# Mutations in a minibinder against UPF0102 protein SAMN02910384_00277

The target is UPF0102 protein SAMN02910384_00277 from Pseudobutyrivibrio.

Target sequence: MNNRKQGNDFEGLAADYLKRQGYDIIQQNFYCKMGEIDIVAKDESFLVFVEVKYRRTKSKGSAVEAVNFNKMRKICRCADVWLMQHKSPSDVSVRFDVVAIEEGHLSHFKNAFEYIPIC

Starting binder sequence: SEKRRKETLLIRRFERDRRVYDEMVGEILARLAKAGGEEAEQAERFLREMNELWEKVQRDFPREMARILAE

The two are predicted to dock like this:
């Protein structure tokens, strides 16, 4: 989506939360052909790729359990493109977080899943 | 040595970028084989973007290596 798709209101809430936690927000809504990364941020030495999830009703599982393997893989491939575009060093510390917004509550899951390498 | 470490990290970055390029182009070409209309146009644009990005990586690599070796 280009500039006509405004950032998700919940993505804005997540970005504001991360700023208050001391993160530097580098970019929101990075798109590649496989999908998108909602927020790219820096937390100390970590380059953090953040997935934002919203649920209007209670989930039977945690927000982390709702991010399936195919979604995780797509996020990792979009992160790879981002790293390539920005000439990120091969030894950069990378982390994948989830911010879940459910029933008016925000939960932040640091290191919610591990990097899935290219096969 | 520090110079050798920088060389190794740059080579690893190049290898990572090559794998990323190969993976993304493979996925785009598979999509083009099935797509038409607007979907095909978007895939073609992404292919051009990936090719431009890879060309830049290939151009920059020997220049960056030369800078490390001259340190």

All structures and binding effects described here come from computation rather than measurement.

## M24E

Predicted binding worsens greatly with M24E. In the starting design, Met24 of the binder's first helix packs against target Met34 and Val81. Glutamate touches target Lys33 instead, and the binder shifts, probably because a carboxylate suits this nonpolar patch poorly. Met24 is retained.

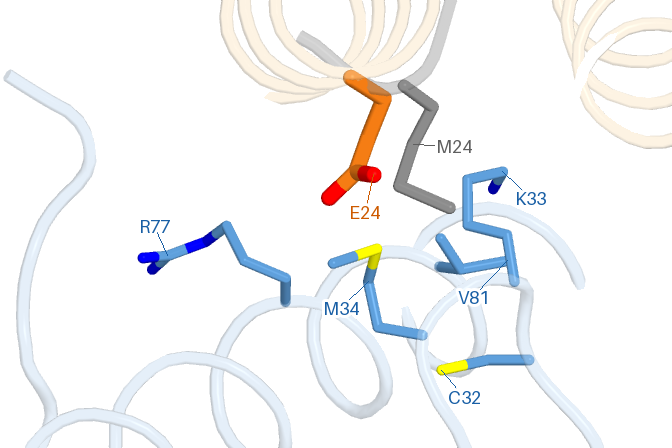
M24E is shown with the old side chain in gray, the new one in orange, and target Lys33, Met34 and Val81 in blue. Only one of the repeated predictions is pictured each time, with dashes for its possible hydrogen bonds; the text follows the consensus of the predictions, so the two can differ.

## W54S

Swapping in W54S is expected to give a much weaker binder than the starting design. Trp54, on the binder's second helix, rests against target Met84. The mutant has no reliably modelled binding mode, perhaps because serine is too small and polar to replace the indole ring. Trp54 stays.

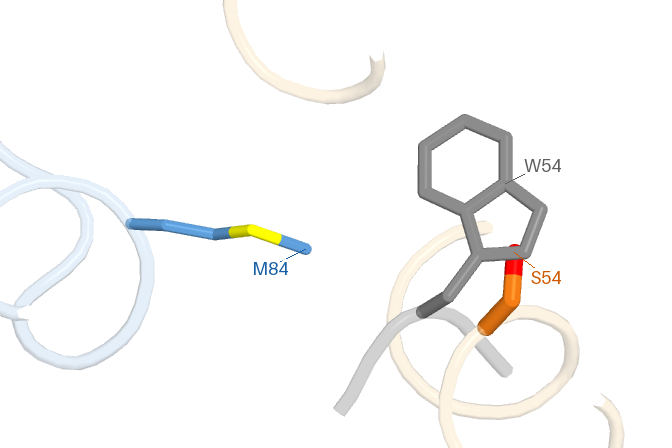
W54S is overlaid on the earlier design's pose beside target Met84.

## R19P

In the presence of R19P, modelled binding appears sharply diminished. Binder Arg19 only grazes target Ile118, yet the mutant cannot be placed on the target with confidence. Proline lacks a backbone amide hydrogen and probably distorts the first helix. The mutation is dropped.

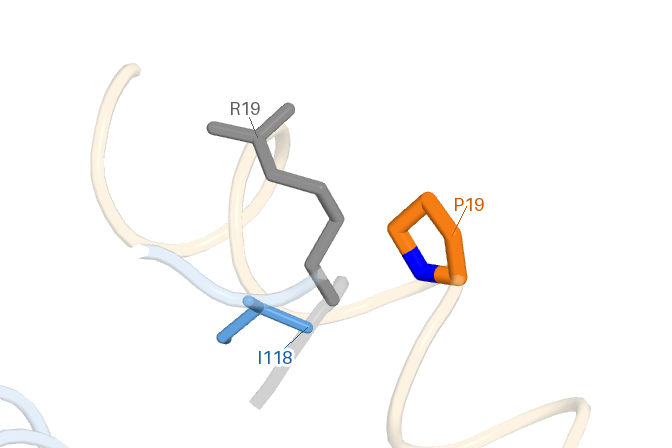
R19P is overlaid on the earlier design's pose near target Ile118.

## D17L

Carrying D17L, the binder forms a far weaker predicted interaction than the starting design does. Asp17, in the binder's first helix, lies against target Met84. Leucine might seem a natural partner for methionine, but no dependable complex emerges. Aspartate may have a polar role that this contact does not reveal, and it is kept.

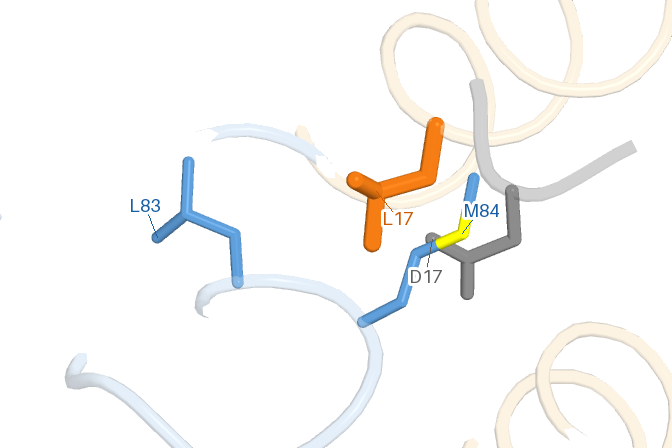
D17L is shown with target Leu83 and Met84.

## R16Q

Computed binding falls steeply with R16Q. From the first helix, binder Arg16 hydrogen bonds to the backbone of Ser88 and Pro89 in a target loop. The mutant's placement is uncertain, plausibly because the shorter, neutral glutamine cannot reproduce these bonds. Arg16 is retained.

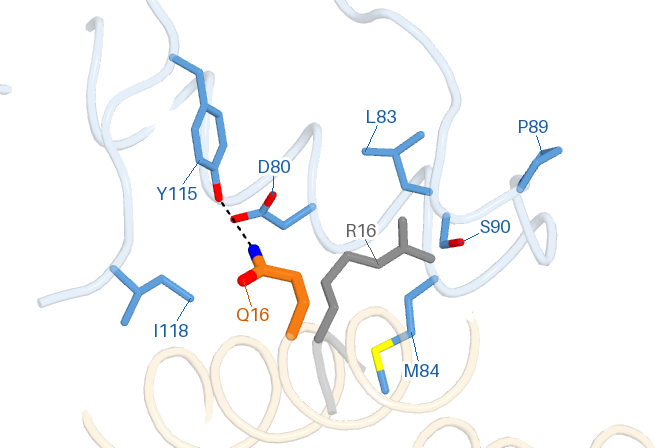
R16Q is shown among target residues including Asp80, Met84, Pro89 and Ser90.

## V20F

Introducing V20F is predicted to leave a much weaker binder. Val20, in the binder's first helix, fits against Asp80, Val81 and Met84 on a target helix. Phenylalanine keeps these partners and also reaches target Ile118, so lost contacts do not explain the result. The ring may be too bulky for a close fit, and the starting design remains the best so far.

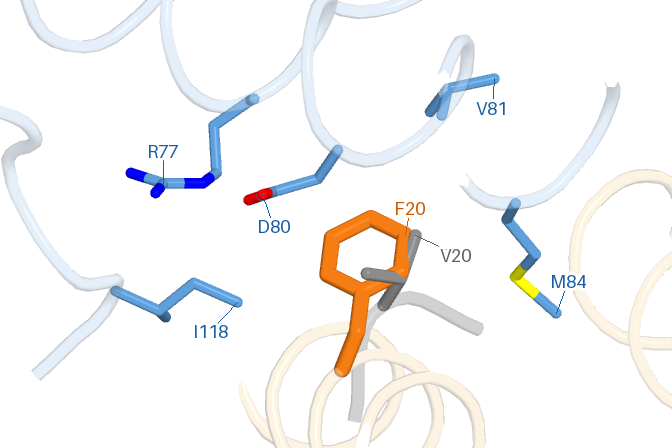
V20F is shown with target Asp80, Val81, Met84 and Ile118.

## R12N

With R12N present, predicted binding appears greatly enhanced. At this position in the binder's first helix, arginine and asparagine both merely brush target Ser90, so the contacts offer no clear explanation. A short, neutral side chain may be easier to accommodate beside the target loop. This mutant becomes the best design so far, and R12N is carried forward.

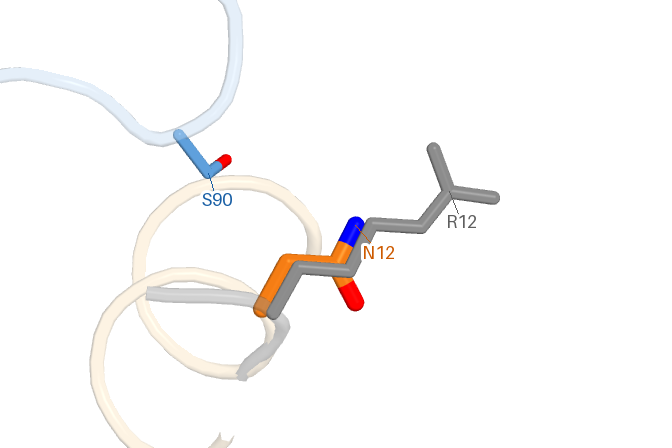
R12N is shown beside target Ser90.

## I28V

With I28V added, the modelled interaction roughly matches that of the best design so far. Neither isoleucine nor valine at this first-helix position touches the target consistently, which may explain why losing a methyl group matters little. Binder Phe46 gains a contact with target Met34 without evident benefit, and Ile28 is kept.

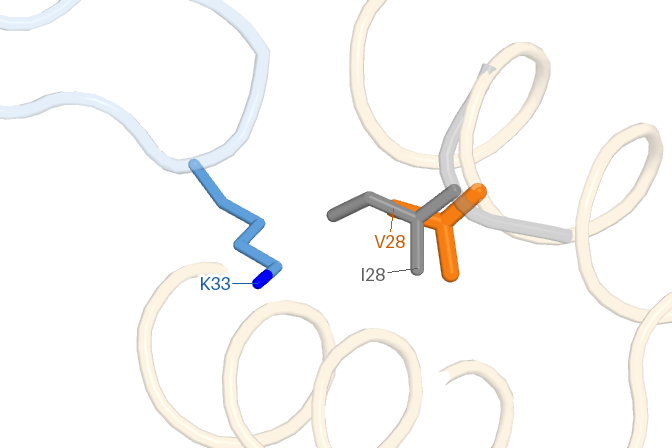
I28V is shown near target Lys33.

## E23Q

Predicted binding holds with E23Q. Glu23, on the binder's first helix, lies against target Arg77 and Ile118, whereas glutamine contacts only Ile118. Neither the negative charge nor the Arg77 contact seems essential. The mutation is not adopted.

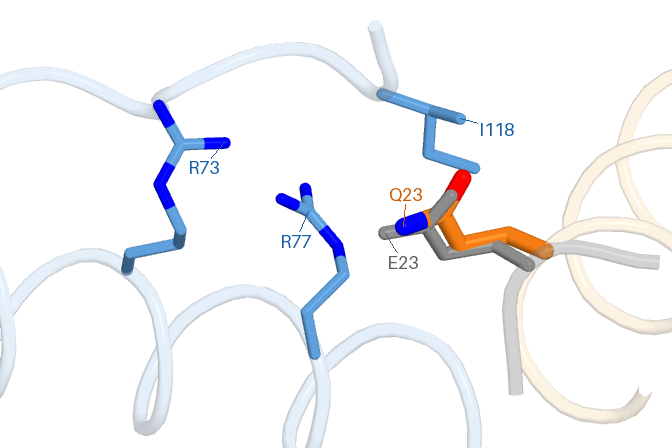
E23Q is shown with target Arg73, Arg77 and Ile118.

## D17P

Swapping in D17P is expected to weaken binding severely. Binder Asp17 contacts target Met84, while the mutant finds no convincing position on the target. Proline probably disrupts the first helix, although the similar result with leucine suggests that losing aspartate is itself costly. Asp17 stays.

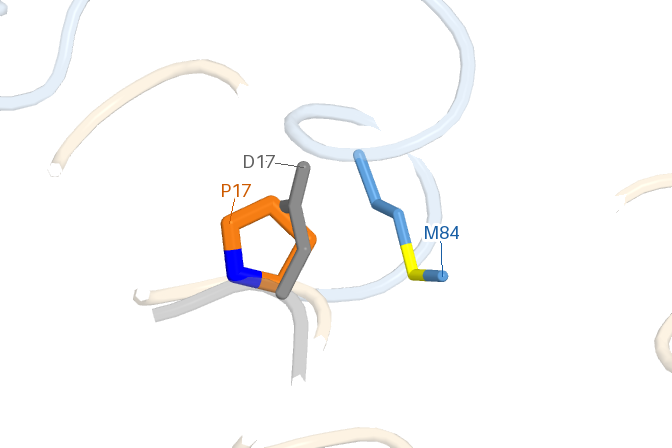
D17P is overlaid on the earlier design's pose beside target Met84.

## E23I

In the presence of E23I, computed binding appears essentially unaffected. Like glutamine, isoleucine keeps the contact with target Ile118 and gives up target Arg77, while binder Phe46 gains packing against target Met34. Position 23 thus seems to accept charged, polar and nonpolar side chains. The best design so far keeps Glu23.

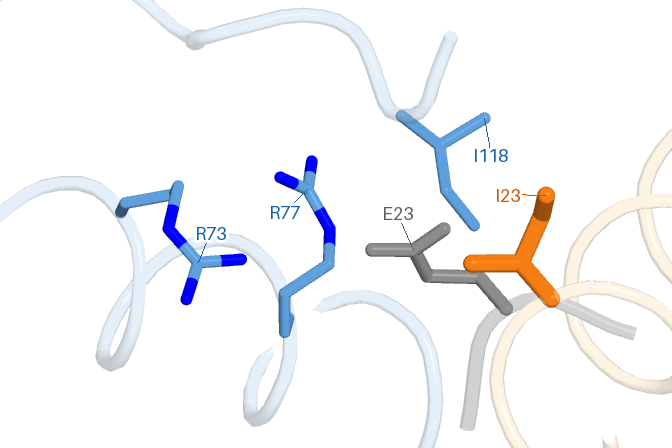
E23I is shown with target Arg73, Arg77 and Ile118.

## N12E

Carrying N12E, the binder forms a predicted interaction far weaker than that of the best design so far. Glutamate hydrogen bonds to target Ser90, which asparagine only skims, and binder Val20 gains contact with target Ile118. However, binder Glu27 loses its salt bridge to target Arg73, and binder Trp54 loses its packing against target Met84. The longer, charged side chain may make its new bond at the expense of the wider fit. Asn12 is retained.

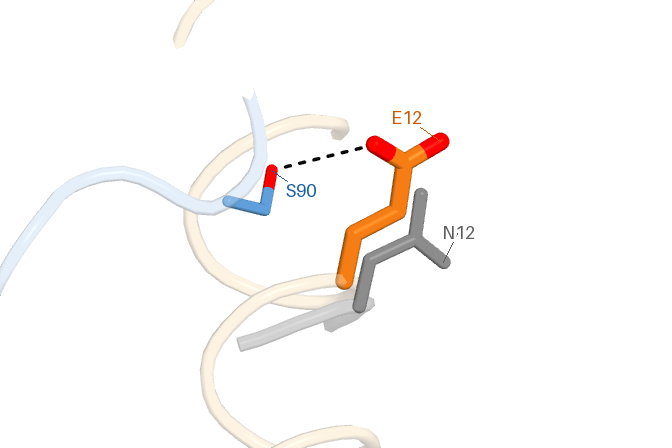
N12E is shown beside target Ser90.

## N12Q

Modelled binding worsens with N12Q, though less than with N12E. Glutamine also turns the glancing contact with target Ser90 into a hydrogen bond. Because it differs from asparagine by only a methylene group, extra length seems unfavorable here, and charge may add a further penalty. Asn12 again stays.

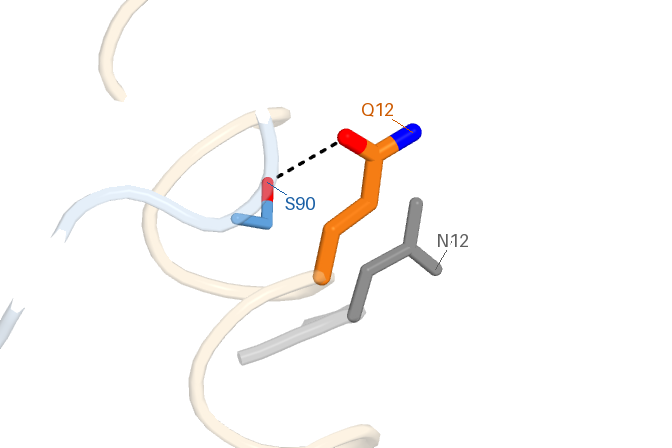
N12Q is shown beside target Ser90.

## R16L

Introducing R16L is predicted to give a much weaker binder. Leucine rests against target Ser90 but cannot make arginine's hydrogen bonds to the backbone of target Ser88 and Pro89. Binder Arg13 trades its contact with target Lys87 for a bond to the Ser88 backbone, which apparently does not compensate. Arg16 is kept.

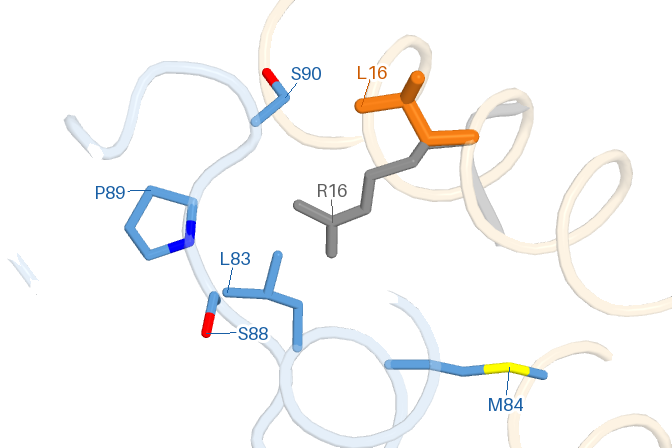
R16L is shown with target Ser88, Pro89 and Ser90.

## D60W

With D60W present, predicted binding appears strongly diminished. Asp60, on the binder's second helix, forms a salt bridge with target Lys87. Tryptophan removes the charge and adds considerable bulk, and either could explain why the mutant lacks a well-defined bound position. The mutation is dropped.

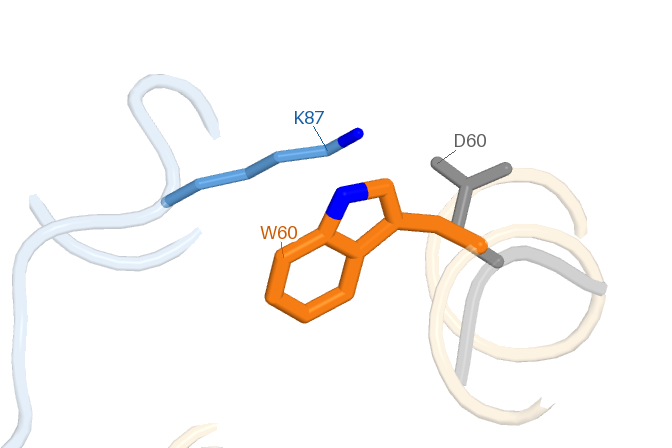
D60W is overlaid on the earlier design's pose beside target Lys87.

## R16T

The R16T mutant forms a far weaker computed interaction than the best design so far. No trustworthy arrangement of the complex is obtained, and threonine is probably too short to replace arginine's bonds to target Ser88 and Pro89. Together with glutamine and leucine, it points to a need for arginine's reach and hydrogen-bond donors. Binder Arg16 remains.

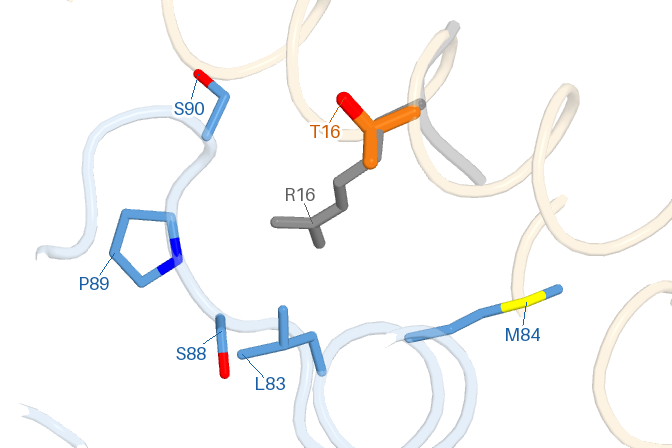
R16T is overlaid on the earlier design's pose near target Ser88, Pro89 and Ser90.

## R31D

Predicted binding improves with R31D. In the best design so far, Arg31 of the binder's first helix touches target Met34 but lies close to the similarly charged target Lys74. Aspartate instead forms a salt bridge with target Lys33, which also gains contacts with binder Met24 and Glu27. Replacing repulsion with attraction probably accounts for the gain, and R31D is carried forward.

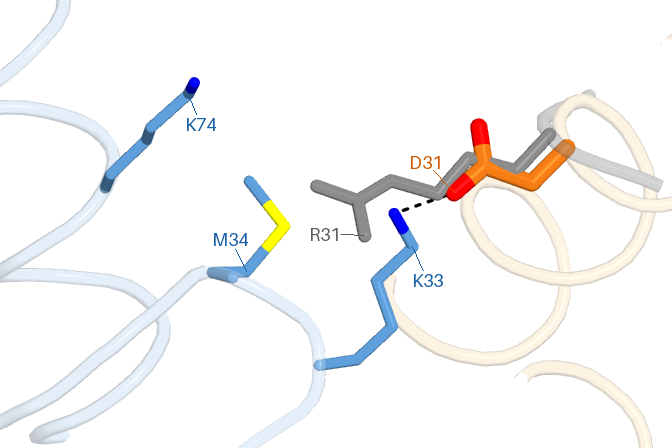
R31D is shown with target Lys33, Met34 and Lys74.

## Final design and interface preferences

The best design overall carries R12N and R31D. Its predicted binding is far better than that of the starting design, and its interface is modelled with confidence.

Final binder sequence: SEKRRKETLLINRFERDRRVYDEMVGEILADLAKAGGEEAEQAERFLREMNELWEKVQRDFPREMARILAE

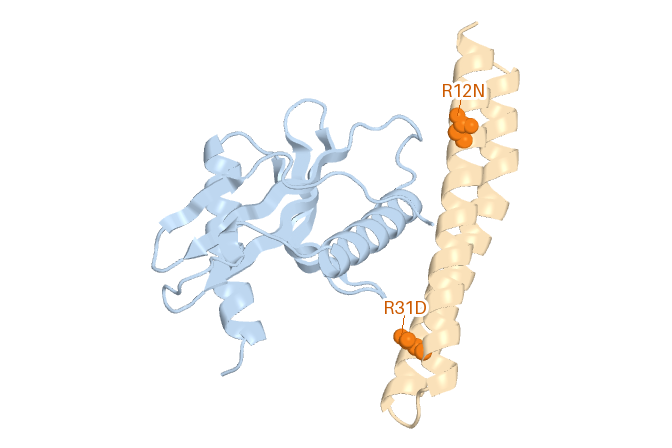
The final complex is shown with the target in pale blue, the binder in pale orange, and the R12N and R31D side chains as orange spheres.

The predictions favor a binder that covers target Met34, Val81 and Met84 with nonpolar side chains of suitable size: a compact valine at position 20, methionine at 24 and tryptophan at 54. Binder Leu53 and Val57 also pack around target Met84, although their contributions are untested. At binder position 17, aspartate is preferred to leucine despite touching the same methionine.

Around this patch, the predictions favor arginine at binder position 16 to bond with the backbone of target Ser88 and Pro89, and a short, neutral asparagine at position 12 beside target Ser90. The target's basic residues are best met by acidic ones, with binder Asp31 pairing with Lys33, Glu27 with Arg73, and Asp60 and Glu64 with Lys87. Of these pairings, only those of Asp31 and Asp60 are probed by mutation. Binder position 23 tolerates glutamine or isoleucine, and position 28 tolerates valine.

The predictions disfavor proline within the first helix, a bulky ring at position 20 or 60, a negative charge at 24, a small polar residue at 54, and shorter, neutral replacements for Arg16. They also disfavor longer side chains at position 12, even those that add a hydrogen bond to the target.